Engineer: How does an antibody grip a patch where hydrophobic side chains and exposed strand backbone lie among charges of both signs? The target is the cystatin domain of human histidine-rich glycoprotein: VSPTDCSAVEPEAEKALDLINKRRRDGYLFQLLRIADAHLDRVENTTVYYLVLDVQESDCSVLSRKYWNDCEPPDSRRPSEIVIGQCKVIATRHSHESQDLRVIDFNCTTSSVSSALA

The starting antibody Fv is: VH: QVQLVQSGAEVKKPGASVKVSCKAFGYTYKRYFIHWVRQAPGQGLEWVGWILFKNGIKNYAQKFQGRVTMTRDTSISTAYMELSRLRSDDTAVYYCARQKGASAGEGGLAYWGQGTMVTVSS VL: DIQMTQSPSSVSASVGDRVTIACRASQSINYHLNWYQQRPGKAPQLLIYAASKLQSGVPSRFSGSGSGTDFTLTINSLQPEDFATYYCQQSNTLSTTFGGGTKLEIK

Predicted starting complex, target first:
């Protein structure tokens, strides 16, 4: 698996982030900036996705229950309010009739508000 | 094939603003970064910033923070860069460019506009 | 910010020569290093991405190598059309950075 495989897994990355956001209980919904890394394993009828996602907080609270792609980025006139993070994700998809992605584990870390994009 | 076409050359006085457009043609997958890169006469390439076309997330080089605004209109597949409070050292060719893909390893700028000359003179 | 240092700033060479251009990052950028060629009056063109992968349509006489902080672009058997300015660019961070450029001139 190489970084060039990341374009092939963009739908899975977007779905994984939606599922992660639904499990988060405070703060703002993350929006996907890019796929920093991706690795795939295929075991029998299961594809396992190891994703590293660069994310940014949106203007939507996690409590809004919105889909993150429907949210707006923070007001760009206030760059010190930008929160950037990275989520490391393990997700699976079975190849049978079920097409649903499942997030097995994730860990997200964020920078402080003063850590603007460099 | 992806093709980027920019608006025409501009001549401006110090203190004015300029807005350059970049229209994308061809297949453009929903997640792509449009970068703006400028080049003063005889000088190297200088990154100005990017906008993530689908949702408008943007990132500006610190040098331009407060003077640059990047926007887009998804209905006509066009990105814009506006630079305000122009001064003579903003004279440059301004390029828009799209990343090869949406990952860090695909962060190379594979598609470039033809460039827009912006001249700032009194 | 990650600083990208190119060396040399210019090089003179003859058709047929082998030329090597270096790019050094101020901190590790893994393999997220891209190379561009710019001919006078033209927009830059992507040559190499991900340190060593050739962009479609780029002749095989171009190659890239390196990882971490030290990267090289090599042009084997220089052709007349290769006389141009070459730039490296890191895409490891969201705020990307270009090197200062290397002008390749006819000797």
């Amino acid at each position: 698996v190489s970084p060039t495989d990341c374009s092939a897994v963009e739908p899975e990355a977007e779905k994984a982030l939606d599922l992660i956001n639904k499990r988060r209980r405070d703060g703002y919904l993350f929006q996907l900036l890019r796929i920093a890394d991706a690795h795939l394993d295929r075991v029998e009828n299961t594809t396992v996705y190891y994703l590293v996602l660069d994310v940014q907080e949106s203007d939507c609270s996690v409590l809004s229950r919105k889909y993150w792609n429907d949210c707006e980025p923070p007001d760009s006139r206030r760059p010190s309010e930008i929160v950037i993070g990275q989520c490391k994700v393990i997700a699976t998809r079975h190849s049978h009739e079920s097409q649903d992605l499942r997030v097995i584990d994730f860990n997200c870390t964020t920078s402080s508000v003063s850590s603007a994009l460099a | 094939q992806v093709q980027l076409v920019q608006s025409g050359a501009e001549v401006k006085k110090p203190g004015a603003s300029v807005k350059v457009s970049c229209k994308a043609f061809g297949y453009t997958y929903k997640r792509y970064f449009i970068h703006w890169v400028r080049q003063a006469p005889g000088q190297g390439l200088e990154w100005v910033g990017w906008i993530l076309f689908k949702n408008g997330i943007k990132n500006y080089a610190q040098k331009f923070q407060g003077r640059v605004t990047m926007t887009r209109d998804t209905s006509i597949s066009t990105a814009y860069m506006e630079l305000s409070r122009l001064r003579s050292d903003d004279t440059a060719v301004y390029y828009c460019a799209r990343q090869k893909g949406a990952s860090a390893g695909e962060g190379g700028l594979a598609y470039w506009g033809q460039g827009t000359m912006v001249t700032v003179s009194s | 910010d990650i600083q990208m240092t190119q060396s040399p700033s210019s090089v003179s060479a003859s058709v047929g020569d082998r030329v090597t251009i270096a790019c050094r990052a101020s901190q590790s950028i893994n393999y997220h290093l891209n190379w561009y060629q710019q001919r006078p009056g033209k927009a830059p063109q992507l040559l190499i991405y991900a340190a060593s992968k050739l962009q479609s349509g780029v002749p095989s006489r171009f190659s890239g190598s390196g990882s971490g902080t030290d990267f090289t672009l090599t042009i084997n058997s220089l052709q007349p059309e290769d006389f141009a300015t070459y730039y490296c660019q890191q895409s490891n961070t969201l705020s990307t950075t270009f090197g200062g450029g290397t002008k390749l001139e006819i000797k």

Analyst: It has to cover the nonpolar surface while replacing the hydrogen bonds that polar groups make with water. All structures and binding effects here are computed, not measured. Numbering runs sequentially along each chain; HC and LC mark the binder's heavy and light chains, and unprefixed residues are the target's. Each step modifies the template, the best design so far.

Engineer: After HC K30D+R31K+A104K and LC T93S, does the binder hold the target more or less avidly?

Analyst: Less avidly, the prediction says. In the template, HC Arg31 in CDR-H1 forms salt bridges with Glu10 and Glu14, while HC Ala104 in CDR-H3 pairs backbones with Ile35. The variant has no reliable pose, so no single substitution can be blamed.

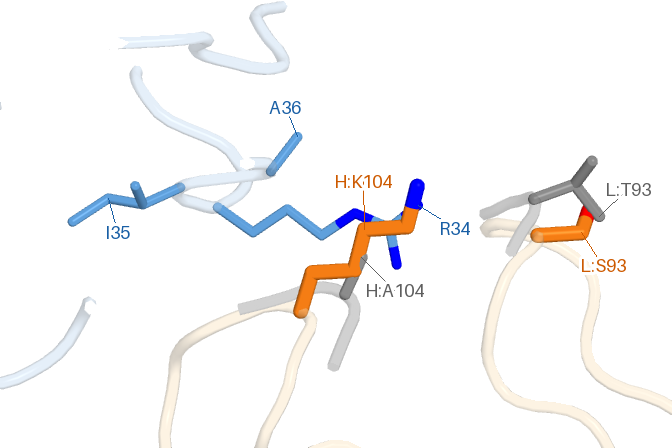
HC A104K and LC T93S beside target Arg34, Ile35 and Ala36, with old side chains gray, new ones orange and target residues blue. Each close-up shows one of several predicted models, with close polar atoms joined by dashes; only those that persist from model to model count as bonds in the text.

Engineer: Should HC A104E+E106Q bind worse than the template?

Analyst: No, it is predicted to bind slightly better, and becomes the template. HC Glu104 gives up the Ile35 backbone bond and sits near the like-charged Asp5. Both new residues rest against Cys6, and HC Arg31 gains contact with Trp68. These mixed changes don't clearly explain the gain.

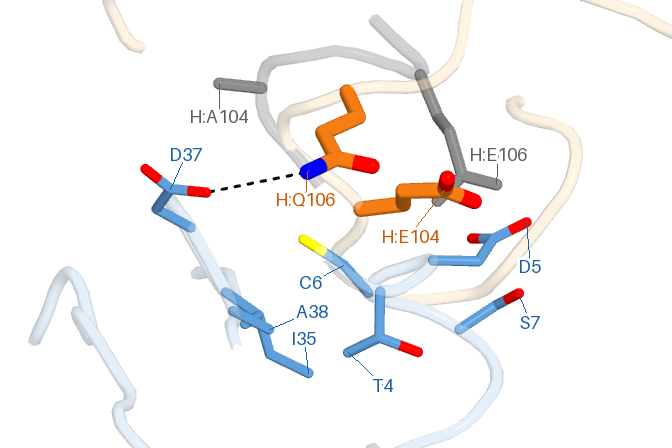
HC A104E+E106Q with target Thr4, Asp5, Cys6 and Ile35.

Engineer: Rate HC L52I+K54Y+S103E+Q106T: helps, hurts, or neutral?

Analyst: Probably hurts, as modelled. The pose shifts, and in CDR-H2, HC Ile52 meets Leu33 and HC Tyr54 hydrogen-bonds to Asn69. But HC Glu103 loses the serine's backbone bond with Ile35 and brings another carboxylate near Asp5, while HC Thr106 leaves Cys6. Those costs may outweigh the gains.

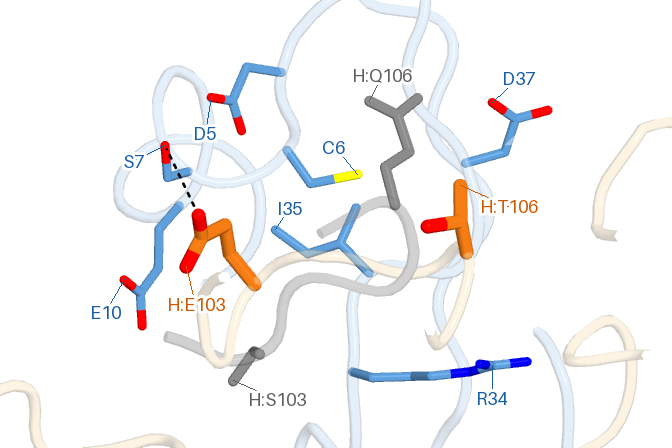
HC S103E+Q106T with target Asp5, Cys6, Ser7 and Ile35.

Engineer: Would HC R31M+A102I+Q106E with LC H32N disrupt binding?

Analyst: Yes, predicted binding is severely disrupted, and no credible pose emerges. Methionine cannot reproduce HC Arg31's salt bridge to Glu14 or its hydrogen bond to the Leu32 backbone. That is a plausible cause, though the other substitutions may contribute.

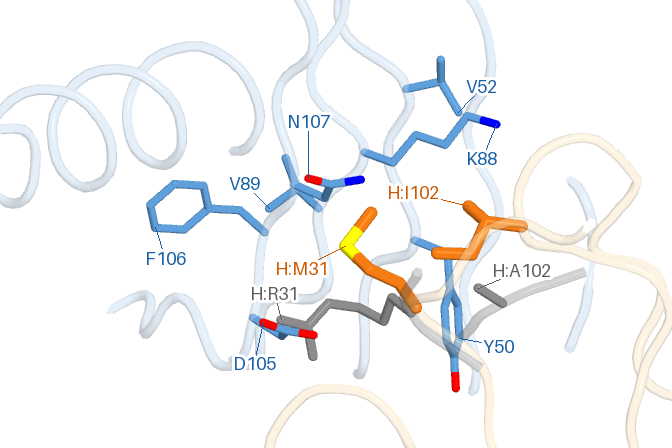
HC R31M+A102I, with the old binder overlaid on the new pose, near target Tyr50, Lys88 and Phe106.

Engineer: Does HC N55L+E104K make binding more or less avid?

Analyst: More avid, by prediction, so this is the new template. In a shifted pose, HC Lys104 pairs backbones with Ile35 and lies against Arg34 and Ala36, despite the arginine's like charge. HC Leu55 settles on Asn69, where asparagine only grazed Gln31 and Pro73. Regaining that backbone bond and removing an acid near Asp5 may help, but the leucine could share the credit.

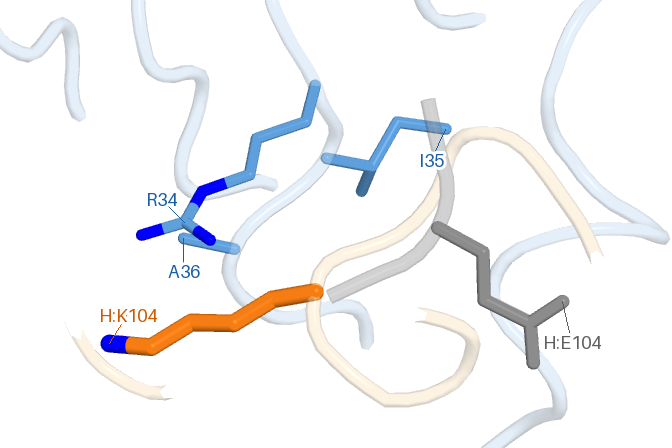
HC E104K, with the old binder overlaid on the new pose, beside target Arg34, Ile35 and Ala36.

Engineer: Should we expect HC A102I with LC T93S to bind worse than the template?

Analyst: Yes, it is expected to bind worse. HC Ala102 only brushes the target strand; the bulkier isoleucine presses on Leu32 and Arg34, and the pose moves. HC Arg31 loses its links to Glu10 and the Leu32 backbone, and LC Ser91 its bond to Arg34. LC residue 93 skims Arg34 either way, so crowding by the isoleucine seems the likelier cause.

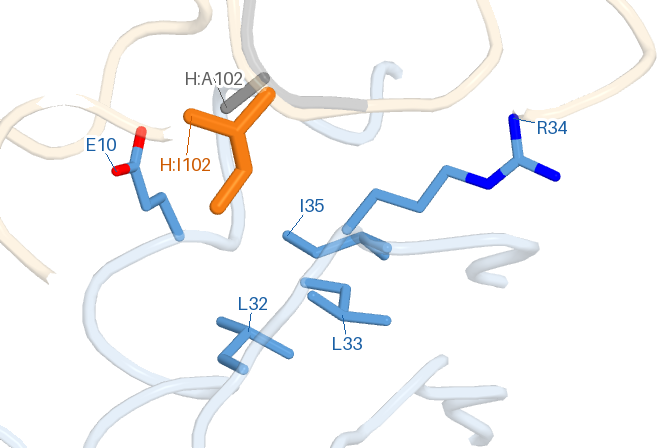
HC A102I with target Glu10, Leu32, Arg34 and Ile35.

Engineer: Does HC A102I+S103F+G105P with LC T93S help, hurt, or do neither?

Analyst: It hurts badly in the prediction, leaving no trustworthy pose. Three small CDR-H3 residues, including HC Ser103 against Cys6, become bulky or rigid. The loop may no longer fit along the target strand, but there are no dependable contacts to confirm that.

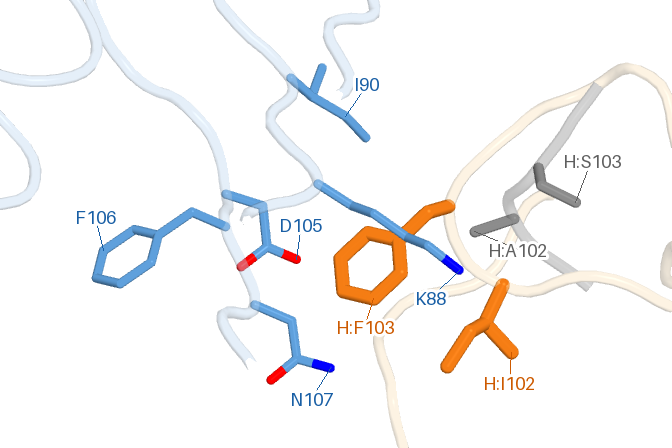
HC A102I+S103F, with the old binder overlaid on the new pose, near target Lys88, Ile90 and Phe106.

Engineer: Would HC S103F with LC S95K disrupt binding?

Analyst: No, computed binding looks undisturbed, and the template stays. Where serine meets just Cys6, HC Phe103 also covers Pro3, Val9, Ile35 and Ala38, and LC Lys95 reaches Ala118. However, LC Ser91 and LC Leu94 in CDR-L3 release Arg34, which may cancel the extra burial.

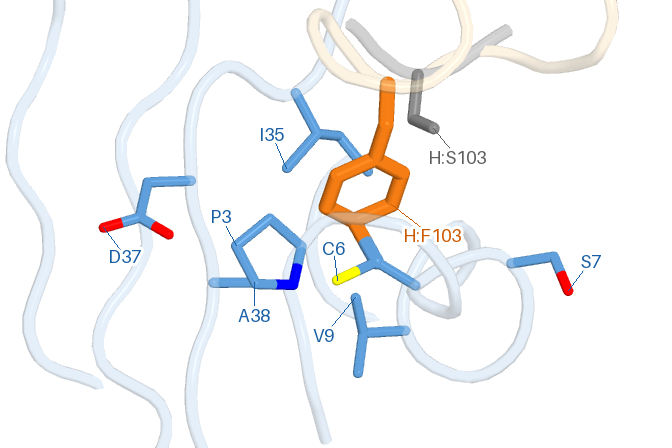
HC S103F among target Pro3, Cys6, Val9, Ile35 and Ala38.

Engineer: After HC Y32V+K58T+S103F and LC H32Y, is binding more or less avid?

Analyst: More avid, as modelled, and all four enter the template. HC Phe103 covers the nonpolar Cys6, Val9 and Ile35, this time with the light chain still holding Arg34. HC Ala102 gains a backbone bond with Ile35, and HC Phe33 meets Leu33. The other substituted residues touch the target lightly at most, but might shape the loops, so the credit stays with the group.

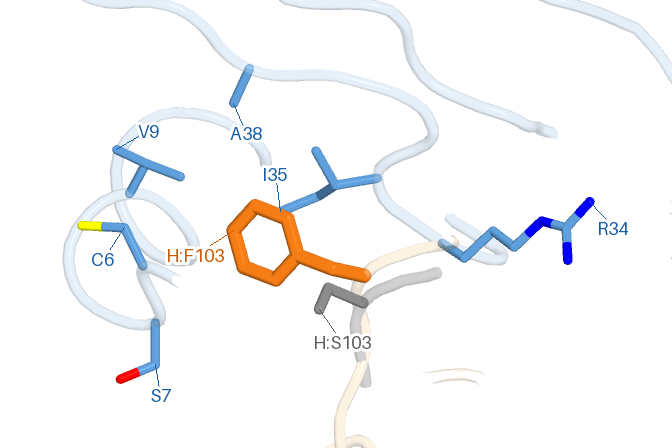
HC S103F with target Cys6, Val9, Arg34 and Ile35.

Engineer: In deciding what to keep, should we expect LC S91Q+L94E to bind worse than the template?

Analyst: Yes, far worse by prediction, with no convincing pose. The template holds Arg34 through the backbone of LC Ser91 and the side chain of LC Leu94. Glutamate might look a natural partner for arginine, but this spot may need leucine's nonpolar surface, or lack room for the glutamine.

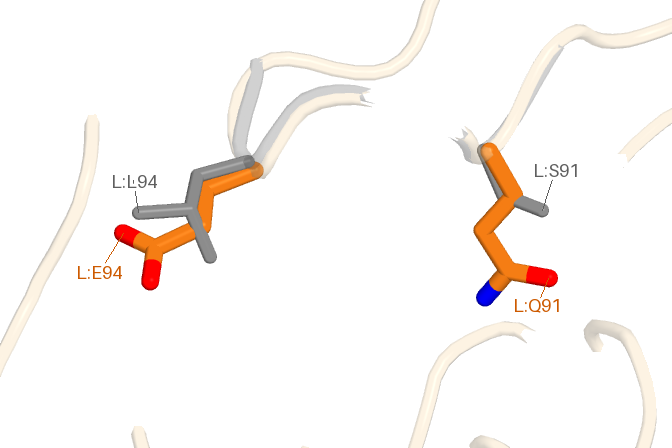
LC S91Q+L94E, with the old binder overlaid on the new pose.

Engineer: Rate HC R31K alone: helps, hurts, or neutral?

Analyst: It hurts predicted binding. Lysine keeps the Glu14 salt bridge and still touches Leu32, but loses the hydrogen bond to that residue's backbone. Charge alone therefore seems insufficient: arginine's broad guanidinium group can serve an acid and a backbone carbonyl at once.

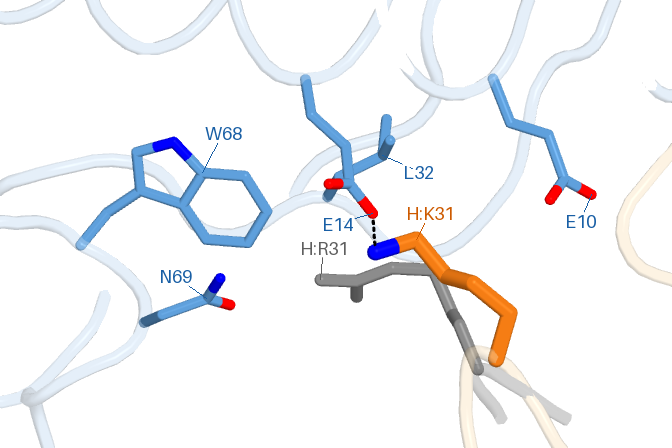
HC R31K with target Glu10, Glu14 and Leu32.

Engineer: Would HC K104P+Q106E with LC T93S+S95K disrupt binding?

Analyst: Yes, modelled binding falls sharply, and the pose is uncertain. HC Lys104 pairs backbones with Ile35, whereas the other three positions only graze the target. Proline lacks an amide hydrogen and restricts the backbone, making it the natural suspect, though this step doesn't isolate it.

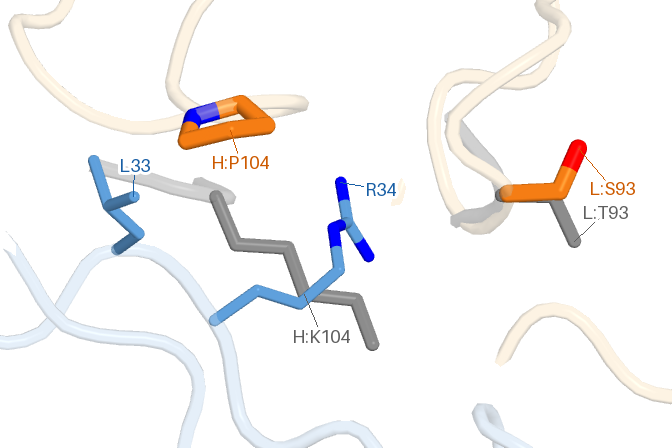
HC K104P and LC T93S, with the old binder overlaid on the new pose, near target Leu33 and Arg34.

Engineer: With HC F103K+K104Y+Q106D and LC S91Q, does it bind more or less avidly?

Analyst: Far less avidly, the prediction says. HC Lys103 keeps Cys6 but abandons Val9 and Ile35. HC Tyr104 lies along the strand without the Ile35 backbone bond, and LC Gln91 loses the bond to Arg34. HC Phe33 and HC Leu52 also leave Leu33. New contacts near the target's N-terminus apparently cannot compensate.

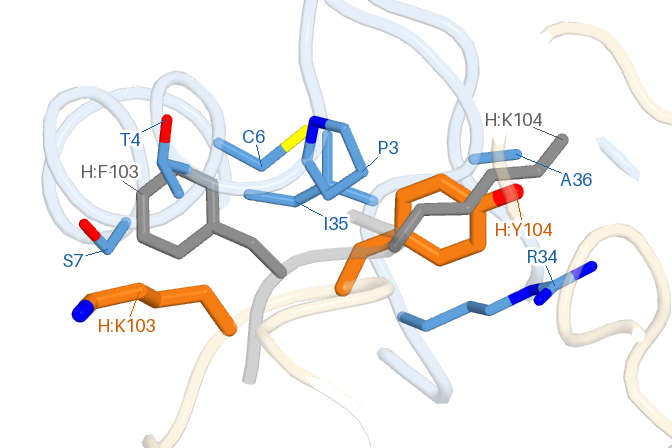
HC F103K+K104Y, with the old binder overlaid on the new pose, near target Cys6, Ser7, Arg34 and Ile35.

Engineer: Should HC Y29S+L55Q+F103S with LC S95K bind worse than the template?

Analyst: No, it is predicted to bind about the same, so the template stands. The pose shifts, HC Ser103 retains only Cys6, HC Gln55 leaves Asn69, and HC Ala102 loses its Ile35 bond. New contacts from HC Lys30 to Glu14 and HC Arg31 to Glu10 may compensate. The phenylalanine and leucine seem dispensable in this combination.

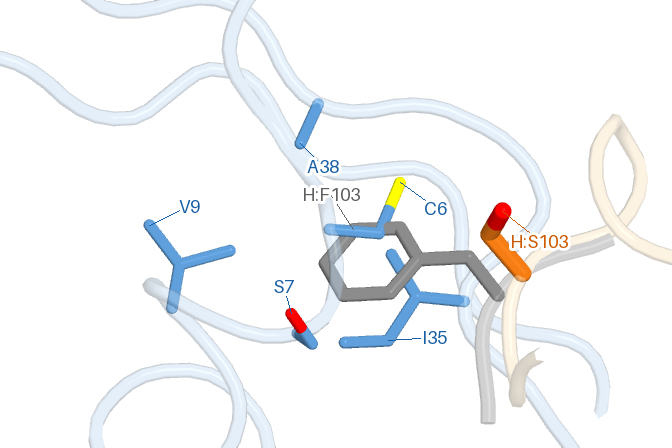
HC F103S with target Cys6, Val9 and Ile35.

Engineer: How does LC S95W rate: helpful, harmful, or neutral?

Analyst: Slightly helpful, as computed, and it joins the template. Serine hardly reaches Leu117, whereas tryptophan spreads across Ile84, Val113, Ala116 and Leu117. LC Leu94 also gains Leu33. The large ring probably helps by covering a hydrophobic patch that serine leaves open.

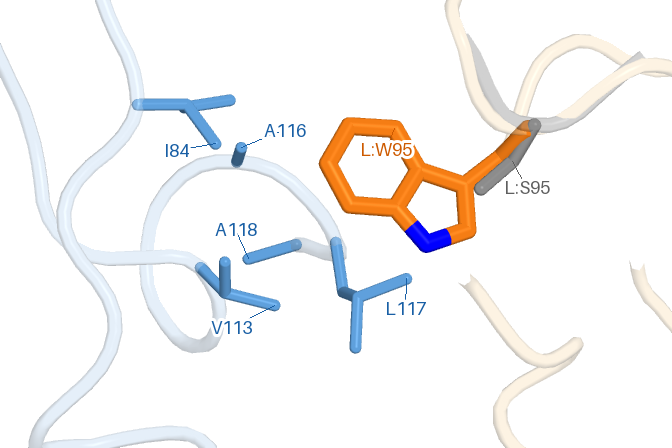
LC S95W with target Ile84, Val113, Ala116 and Leu117.

Engineer: Would HC R31K disrupt binding on this template?

Analyst: Yes, predicted binding weakens, so arginine stays. Lysine holds Glu14 but loses the Glu10 salt bridge and the Leu32 backbone bond, and HC Ala102 lets go of Ile35. The Leu32 bond disappears both times this substitution is made alone, which suggests it matters.

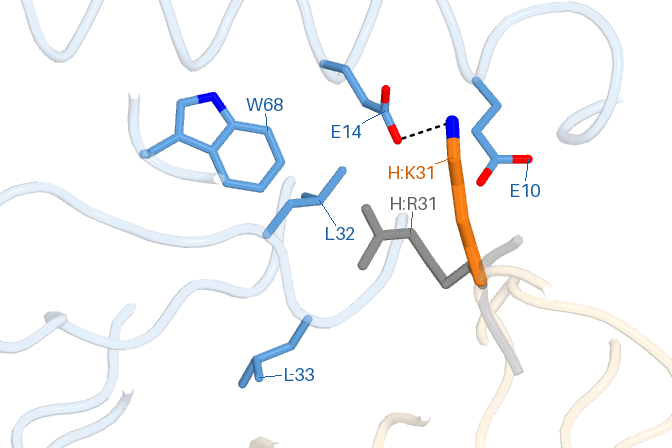
HC R31K with target Glu10, Glu14, Leu32 and Trp68.

Engineer: After LC N92D, is binding more or less avid?

Analyst: Slightly more avid in the prediction, and it is kept. Both residues bond to Arg34 through their backbone, so the contacts don't explain the difference. A negative charge near that arginine may help, although no salt bridge appears.

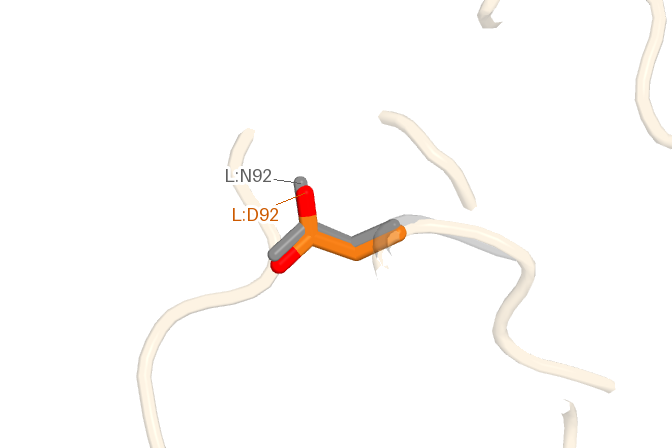
LC N92D in close-up.

Engineer: Which design comes out best overall?

Analyst: The one carrying HC Y32V+N55L+K58T+S103F+A104K+E106Q and LC H32Y+N92D+S95W. It is predicted to bind far better than the start, with moderate confidence in its interface. Its sequence is: VH: QVQLVQSGAEVKKPGASVKVSCKAFGYTYKRVFIHWVRQAPGQGLEWVGWILFKLGITNYAQKFQGRVTMTRDTSISTAYMELSRLRSDDTAVYYCARQKGAFKGQGGLAYWGQGTMVTVSS VL: DIQMTQSPSSVSASVGDRVTIACRASQSINYYLNWYQQRPGKAPQLLIYAASKLQSGVPSRFSGSGSGTDFTLTINSLQPEDFATYYCQQSDTLWTTFGGGTKLEIK

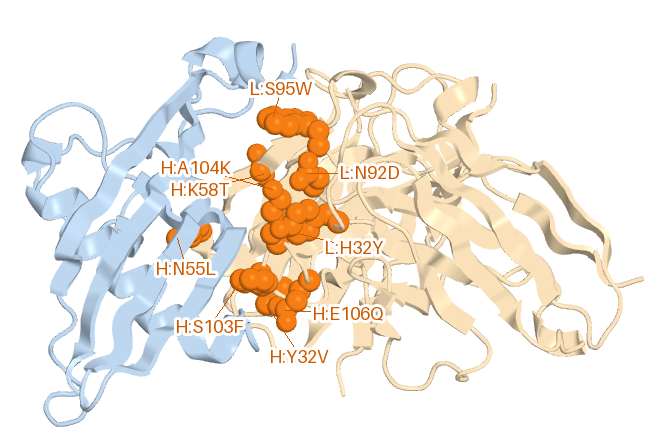
The whole final complex, with the target pale blue, the binder pale orange and side chains that differ from the start as orange spheres.

Engineer: So what does this target want from a binder?

Analyst: The predictions favor a hold on the strand from Leu32 to Ala36. That means arginine at HC 31, joining Glu10 and Glu14 to the Leu32 backbone, and a CDR-H3 that pairs backbones with Ile35, here through a small HC Ala102 and HC Lys104. Arg34 is held by the backbones of LC Ser91 and LC Asp92, with LC Leu94 alongside.

Around that core they favor nonpolar cover: HC Phe33, HC Leu52 and HC Ile57 on Leu33, and tryptophan at LC 95 on the Leu117 patch. Phenylalanine at HC 103 suits the surface by Cys6 and Ile35, though its own benefit is unproven.

They disfavor lysine at HC 31 most clearly. With less certainty, because these substitutions come in groups, they also argue against bulk at HC 102, charge at HC 103, proline at HC 104 or 105, glutamine at LC 91 and glutamate at LC 94.